# Nanobody mutations at a helical surface of an Hpt domain

The surface covered by this nanobody is helical, with alanines and leucines set among polar and acidic side chains. It belongs to the target, an Hpt domain-containing protein from Gammaproteobacteria. All structures and binding outcomes here are computational predictions, not experimental measurements.

Target sequence: MTELSPRAQVLQAQLLRRYLDSIPEKLTQLADAWAVVQASAWSADSLARLKTPVHRLAGSAGSYGLEEVGLAARTLDASLKVSGPTPEQQDEIEQQLETLLCALAVAQKKT

Starting nanobody: EVQLVESGGGVVQPGGSLRLSCVASRIISDLNVMAWYRQTPGNQRDWLATIHDDGRTYYADSVKGRFTVSRDNAKNTVYLQMNSLRPEDTALYYCRDQILLYWGQGTLVTVSS

Predicted structure:
């Protein structure tokens, strides 16, 4: 296994920093998408709107070592495949969203 | 940590108005998505309204047209103006930070003749 060169280590740290610095915007985008889900009484369009940023986090967070963010995002992403969630599924989605928001807040504080 | 304190609850007659306030205990730049909820005994908290940091607002159908959420960022305060109150609006009203997930302690609104 080849260790990264000093220049590659600097680039990797810069990319991680930019990702971490974007967390406040990601939190705001998630909270706004959630407000639309609530206001539309869980319409399919609003759930698709919420799924987009969740799916992006599910695909990206692990490559930055943010394992708790990645797990929470993948869990929620899977639940958002459901069309017309039942009240029980709605409660699960809300809990999973709160877990993701908390994981993002924790990652932000480590900066 | 942020503490949220609601105020402005009280007793009012049907058709009356009240203005609730929610003050954040710290000056922070991230009072950016705030919401109001209410709760009656034996029930879950019902979402009522959300206000975004850019001023966008969202309302539950049950209160649309009667309730207005607003904010004063200089005072770290969010307001809920409640008009045309009905007995079914009687509840404990909470504000919530939708990002940090903090709840206030609640302020009681009673609508009775």
């Amino acid at each position: 296994m080849t260790e990264l060169s000093p220049r590659a280590q600097v680039l990797q740290a810069q990319l991680l920093r930019r990702y971490l610095d974007s967390i406040p915007e990601k939190l705001t985008q998630l909270a706004d998408a959630w407000a639309v889900v609530q206001a539309s009484a869980w319409s399919a369009d609003s759930l698709a709107r919420l799924k987009t940023p969740v799916h992006r986090l599910a695909g990206s967070a692990g490559s930055y070592g943010l394992e708790e963010v990645g797990l929470a995002a993948r869990t929620l992403d899977a639940s958002l495949k459901v069309s017309g969630p039942t009240p029980e599924q709605q409660d699960e989605i809300e809990q999973q969203l709160e877990t993701l928001l908390c994981a993002l807040a924790v990652a932000q504080k480590k900066t | 940590e942020v503490q949220l304190v609601e105020s402005g609850g009280g007793v009012v007659q049907p058709g009356g108005s009240l203005r609730l306030s929610c003050v954040a205990s710290r000056i922070i730049s991230d009072l950016n998505v705030m919401a109001w909820y209410r709760q009656t005994p034996g029930n879950q908290r019902d979402w009522l309204a959300t206000i975004h940091d850019d001023g966008r607002t969202y309302y539950a159908d049950s209160v649309k047209g009667r309730f207005t959420v607003s904010r004063d960022n200089a005072k770290n305060t969010v307001y809920l103006q409640m008009n045309s109150l009905r007995p079914e609006d009687t509840a404990l009203y909470y504000c919530r930070d939708q990002i940090l997930l903090y709840w206030g302690q609640g302020t009681l609104v009673t609508v009775s003749s």

Numbering is sequential along each chain and follows no antibody scheme. One stretch of the site runs from target L27 to A39, and another includes target E98. Each design mutates the reference, meaning the best nanobody so far, and is compared with it.

## 1. T50S

In CDR2, nanobody T50 packs against target A35. Shortening it to serine is expected to reduce affinity. The variant has no reliable pose, so its contacts are unknown, but threonine's methyl group may be needed to cover the alanine.

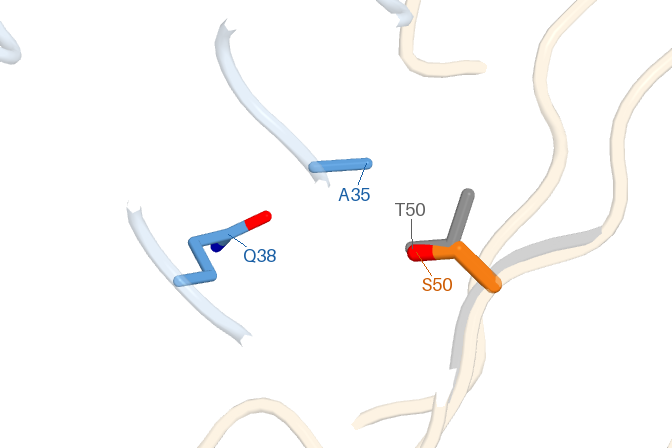
T50S overlaid on the reference pose near target A35 and Q38, with the old side chain gray, the new one orange and target residues blue. Here and below, any dashes link polar atoms that lie close in one sampled model; the text follows the consensus of the predictions, so the two can differ.

## 2. Q98W

Q98, in the nanobody's CDR3, only grazes target W34, Q38 and L101. With tryptophan here, the design comes out behind in the prediction. Its placement is uncertain; light contact evidently need not mean room for an indole ring.

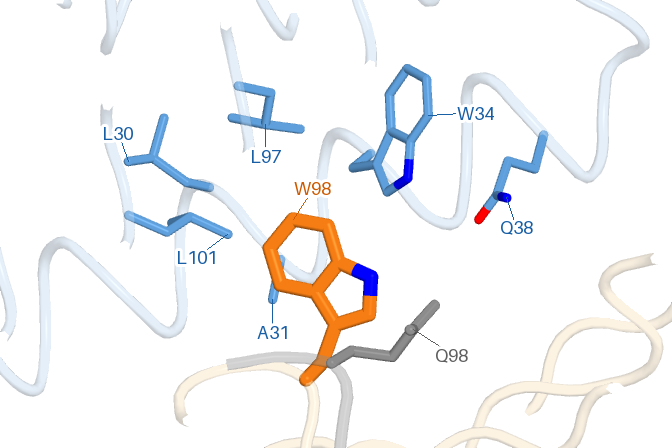
Q98W with target L30, A31, W34, Q38, L97 and L101.

## 3. R96N

This mutation replaces CDR3 residue R96, which forms a salt bridge with target E98. The asparagine variant is a poorer predicted binder. No dependable pose emerges, and the likely cause is that a short, neutral amide has neither the reach nor the charge to pair with the glutamate.

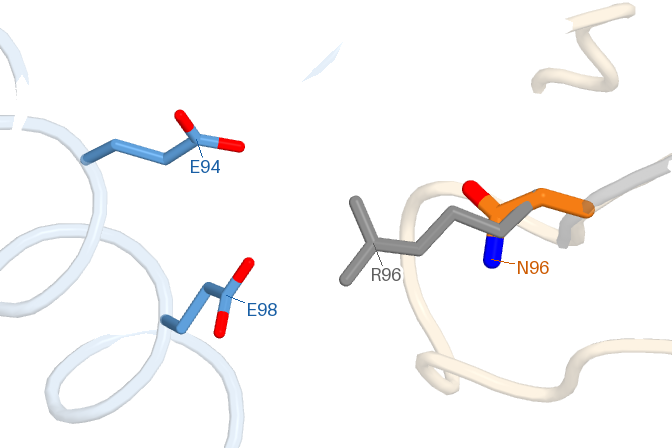
R96N overlaid on the reference pose, with target E94 and E98.

## 4. L101Y

Nanobody L101, also in CDR3, rests against target E98. Tyrosine in its place is expected to lower affinity. The model does not settle on a binding mode, perhaps because a long, rigid ring fits less well against the helix than branched leucine.

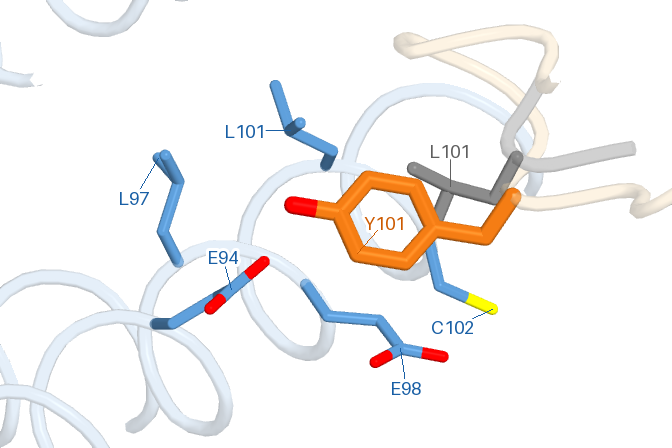
Nanobody L101Y with target E94, L97, E98, L101 and C102.

## 5. L101S

The same leucine, lying on target E98, now becomes serine. This design also falls behind in the prediction and lacks a trustworthy pose. With both a larger and a smaller residue disfavored, the position seems to suit a medium-sized nonpolar side chain.

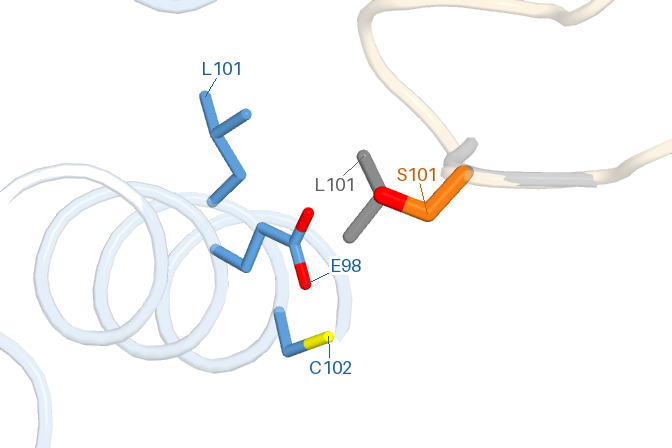
Nanobody L101S overlaid on the reference pose, with target E98, L101 and C102.

## 6. N32P

N32 lies in CDR1 and brushes target T28. Proline here is expected to enhance affinity, and N32P joins the reference. P32 touches T28 just as lightly, so the contacts do not explain the gain. Proline restricts the backbone and may hold the loop in a shape suited to binding.

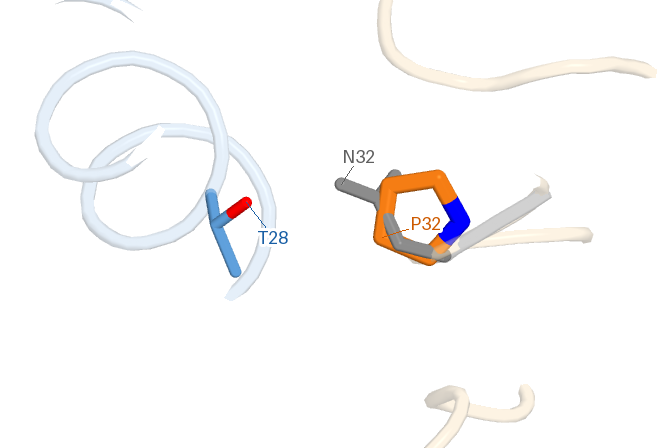
N32P beside target T28.

## 7. I99V

CDR3 residue I99 makes a hydrophobic contact with target L27. Trimming it to valine gives a poorer predicted binder. V99 still meets L27, but with one carbon fewer it probably buries less of the leucine.

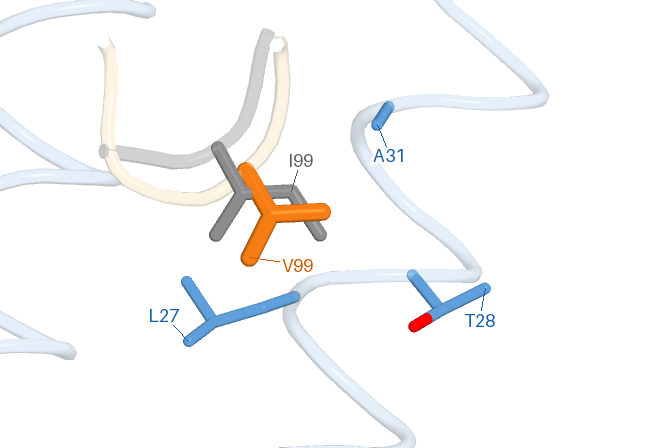
I99V with target L27, T28 and A31.

## 8. P32T

The newly adopted CDR1 proline, in faint contact with target T28, is exchanged for threonine. The prediction puts this design behind the reference. T32 makes no persistent contact with the target. Since proline contributed little contact itself, the loss may reflect a more flexible loop.

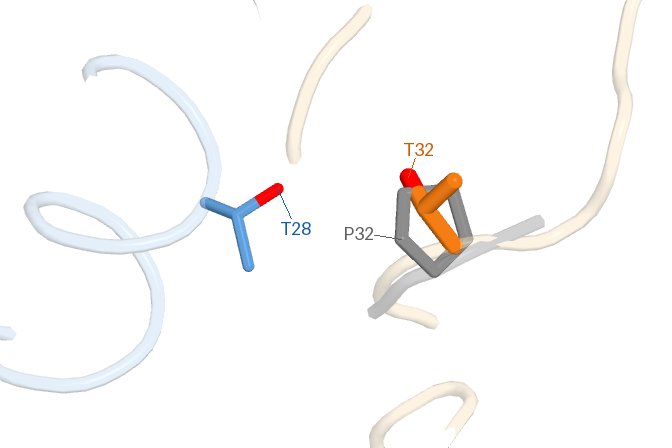
P32T beside target T28.

## 9. H52F

In the reference, CDR2 residue H52 hydrogen-bonds to target D32 and packs against it. Phenylalanine yields a far better predicted binder, and H52F is carried forward alongside N32P.

F52 gives up the hydrogen bond but lies across target T28, A31 and D32. These residues occupy neighboring helical turns, and their methyl and methylene groups plausibly make a good bed for a nonpolar ring. The lost bond may matter little because nanobody R56 and Y58 also supply polar partners for D32.

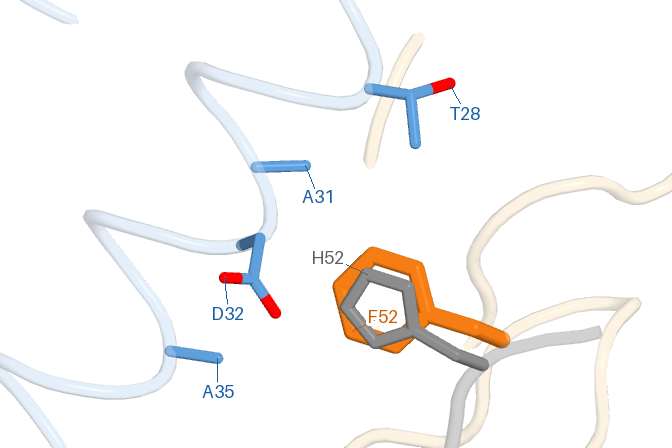
H52F with target T28, A31, D32 and A35.

## 10. Y58R

Y58 of CDR2 hydrogen-bonds to target D32 while covering A35, V36 and A39. Arginine is expected to reduce affinity sharply. The variant cannot be placed with confidence. Although arginine could in principle pair with the aspartate, a flexible, charged chain is probably a poor substitute for a ring on this nonpolar patch.

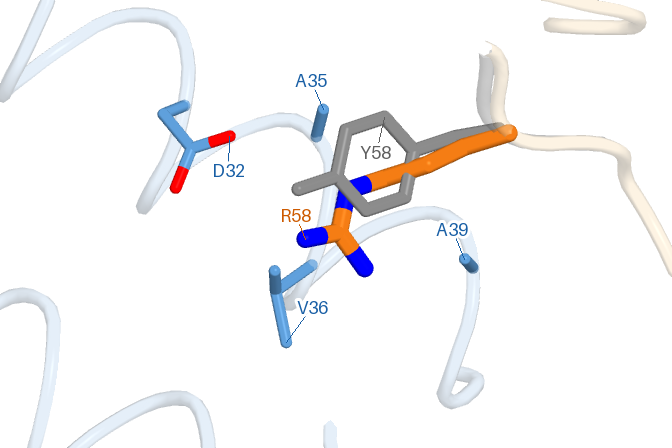
Y58R overlaid on the reference pose, with target D32, A35, V36 and A39.

## 11. I99W

Nanobody I99, the partner of target L27, is enlarged to tryptophan. The design comes out far behind in the prediction. W99 keeps the L27 contact and also reaches target P24, so touching more residues is no guarantee of improvement. Together with the valine result, this suggests that isoleucine's size and shape suit the space.

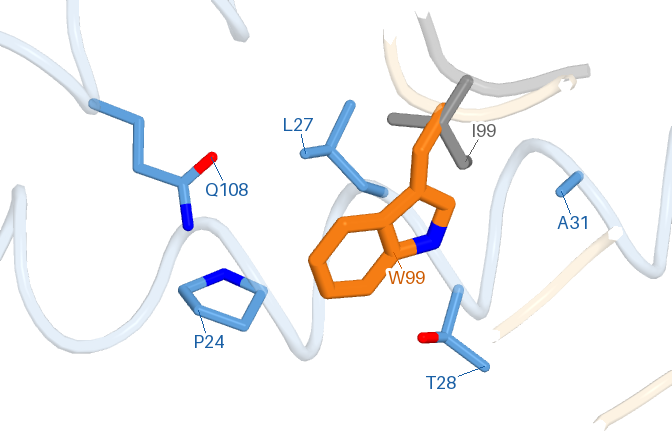
I99W with target P24, L27, T28, A31 and Q108.

## 12. L100F

L100 in CDR3 is only in glancing contact with target A105. Phenylalanine leaves predicted affinity essentially unchanged, and the reference keeps leucine. F100 does pack against A105, but this contact, apparently at the rim of the site, brings no clear benefit.

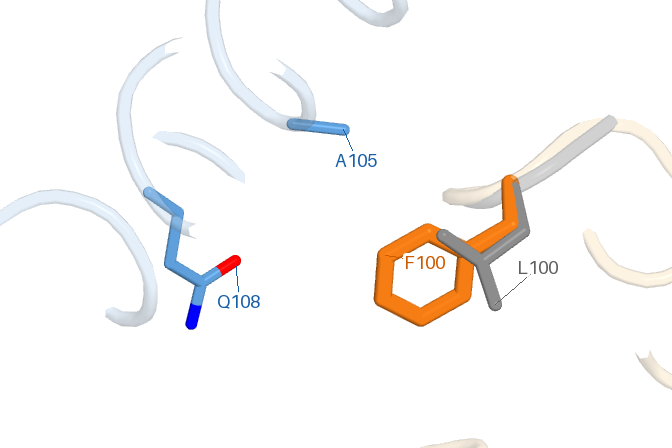
L100F with target A105 and Q108.

## 13. T50W

Tryptophan replaces nanobody T50, which sits against target A35. The result is a much poorer predicted binder. No convincing pose is found. Nanobody Y58 also packs on A35, so the indole may have too little room without pushing the partners apart.

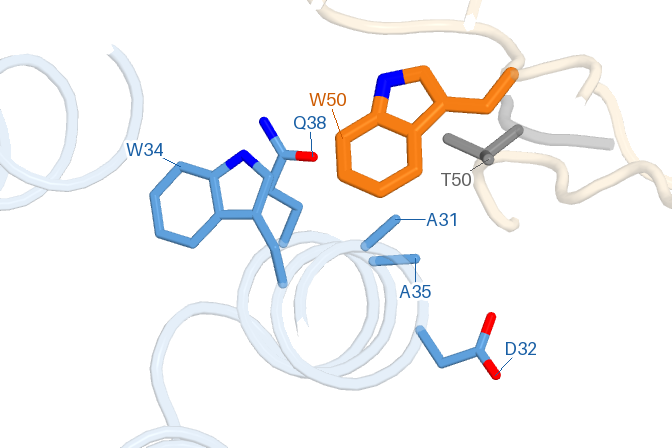
T50W with target A31, D32, W34, A35 and Q38.

## 14. V33S

V33 in CDR1 packs against target A31. Changing it to serine is expected to cause a large drop in affinity. S33 scarcely reaches the alanine. The likely cost is the loss of a snug nonpolar contact, as a small hydroxyl-bearing side chain cannot fill the space of valine's methyl groups.

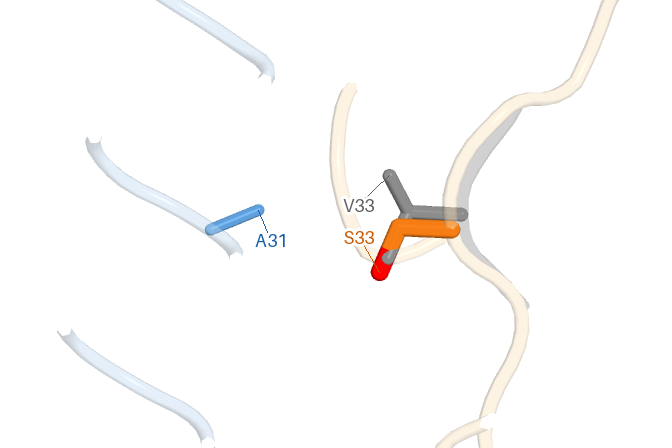
V33S beside target A31.

## 15. T50I

Nanobody T50, on target A35, is changed to isoleucine, which is likewise β-branched but larger and nonpolar. In the prediction this design trails far behind. I50 still packs on A35, but framework residue W47 loses a hydrogen bond to target Q38, suggesting that the added bulk disturbs neighboring contacts. Serine, tryptophan and isoleucine all fare worse than threonine, pointing to a close fit, possibly helped by its hydroxyl.

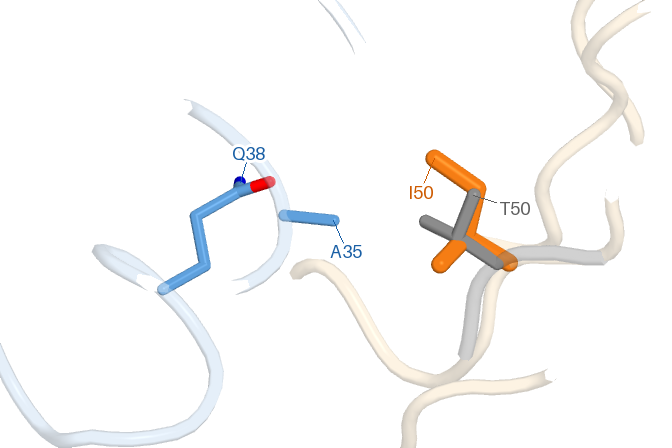
T50I with target A35 and Q38.

## 16. Y58W

Tryptophan takes the place of nanobody Y58, which bonds to target D32 and covers A35, V36 and A39. The mutation is expected to reduce affinity. W58 retains a hydrogen bond to D32 and the packing on A35 and V36, but not on A39. Keeping an aromatic hydrogen-bond donor may explain why the penalty is milder than with arginine.

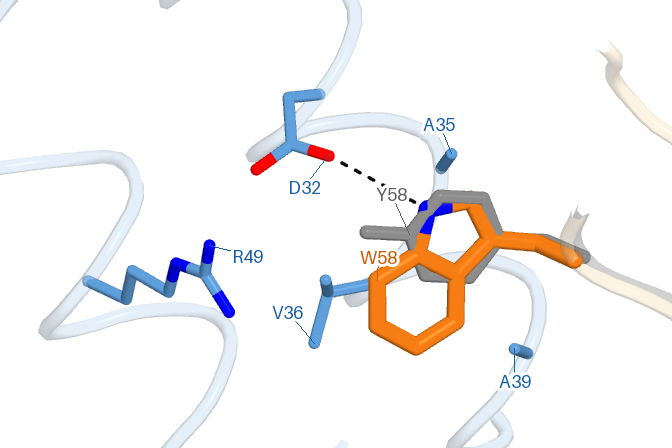
Y58W with target D32, A35, V36, A39 and R49.

## The resulting nanobody

The best design carries N32P and H52F. It is a far better predicted binder than the starting nanobody, with a confidently modelled interface.

Final sequence: EVQLVESGGGVVQPGGSLRLSCVASRIISDLPVMAWYRQTPGNQRDWLATIFDDGRTYYADSVKGRFTVSRDNAKNTVYLQMNSLRPEDTALYYCRDQILLYWGQGTLVTVSS

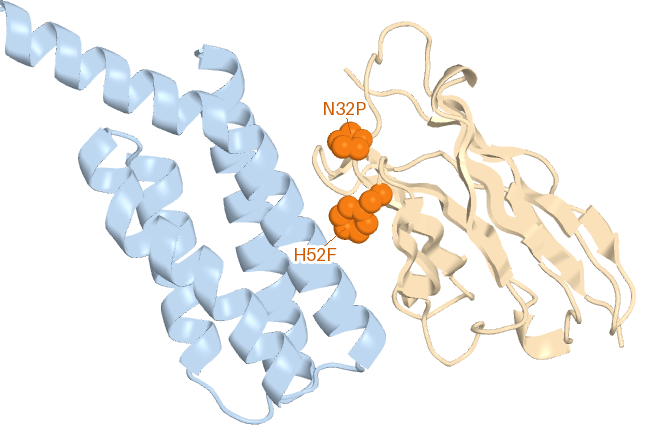
The final complex, with the target pale blue, the nanobody pale orange and the side chains that differ from the start as orange spheres.

## What the predictions favor

The target's L27–A39 stretch favors closely fitted, largely nonpolar partners. On the nanobody, these are isoleucine at 99 against L27, valine at 33 against A31, threonine at 50 against A35, and phenylalanine at 52 across T28, A31 and D32. Tyrosine at 58 both bonds to target D32 and covers A35, V36 and A39.

Near target E98, the predictions favor arginine at nanobody position 96 for the salt bridge and leucine at 101, which in the final model also touches target L101. Proline is preferred at nanobody position 32, perhaps for loop shape, while 100 accepts leucine or phenylalanine.

Other polar contacts appear in the final model but were not tested by mutation. Nanobody R56 pairs with target D32, and framework residues add hydrogen bonds, from Y37 and W47 to target Q38 and from Q44 to target D91.

The predictions argue against tryptophan at nanobody positions 50, 58, 98 and 99, extra bulk at 50 or 101, and smaller side chains at 33, 50, 99 or 101. They also disfavor removing the charge at 96 or trading the ring at 58 for arginine. On this surface, fit appears to count for more than side-chain size or added contacts.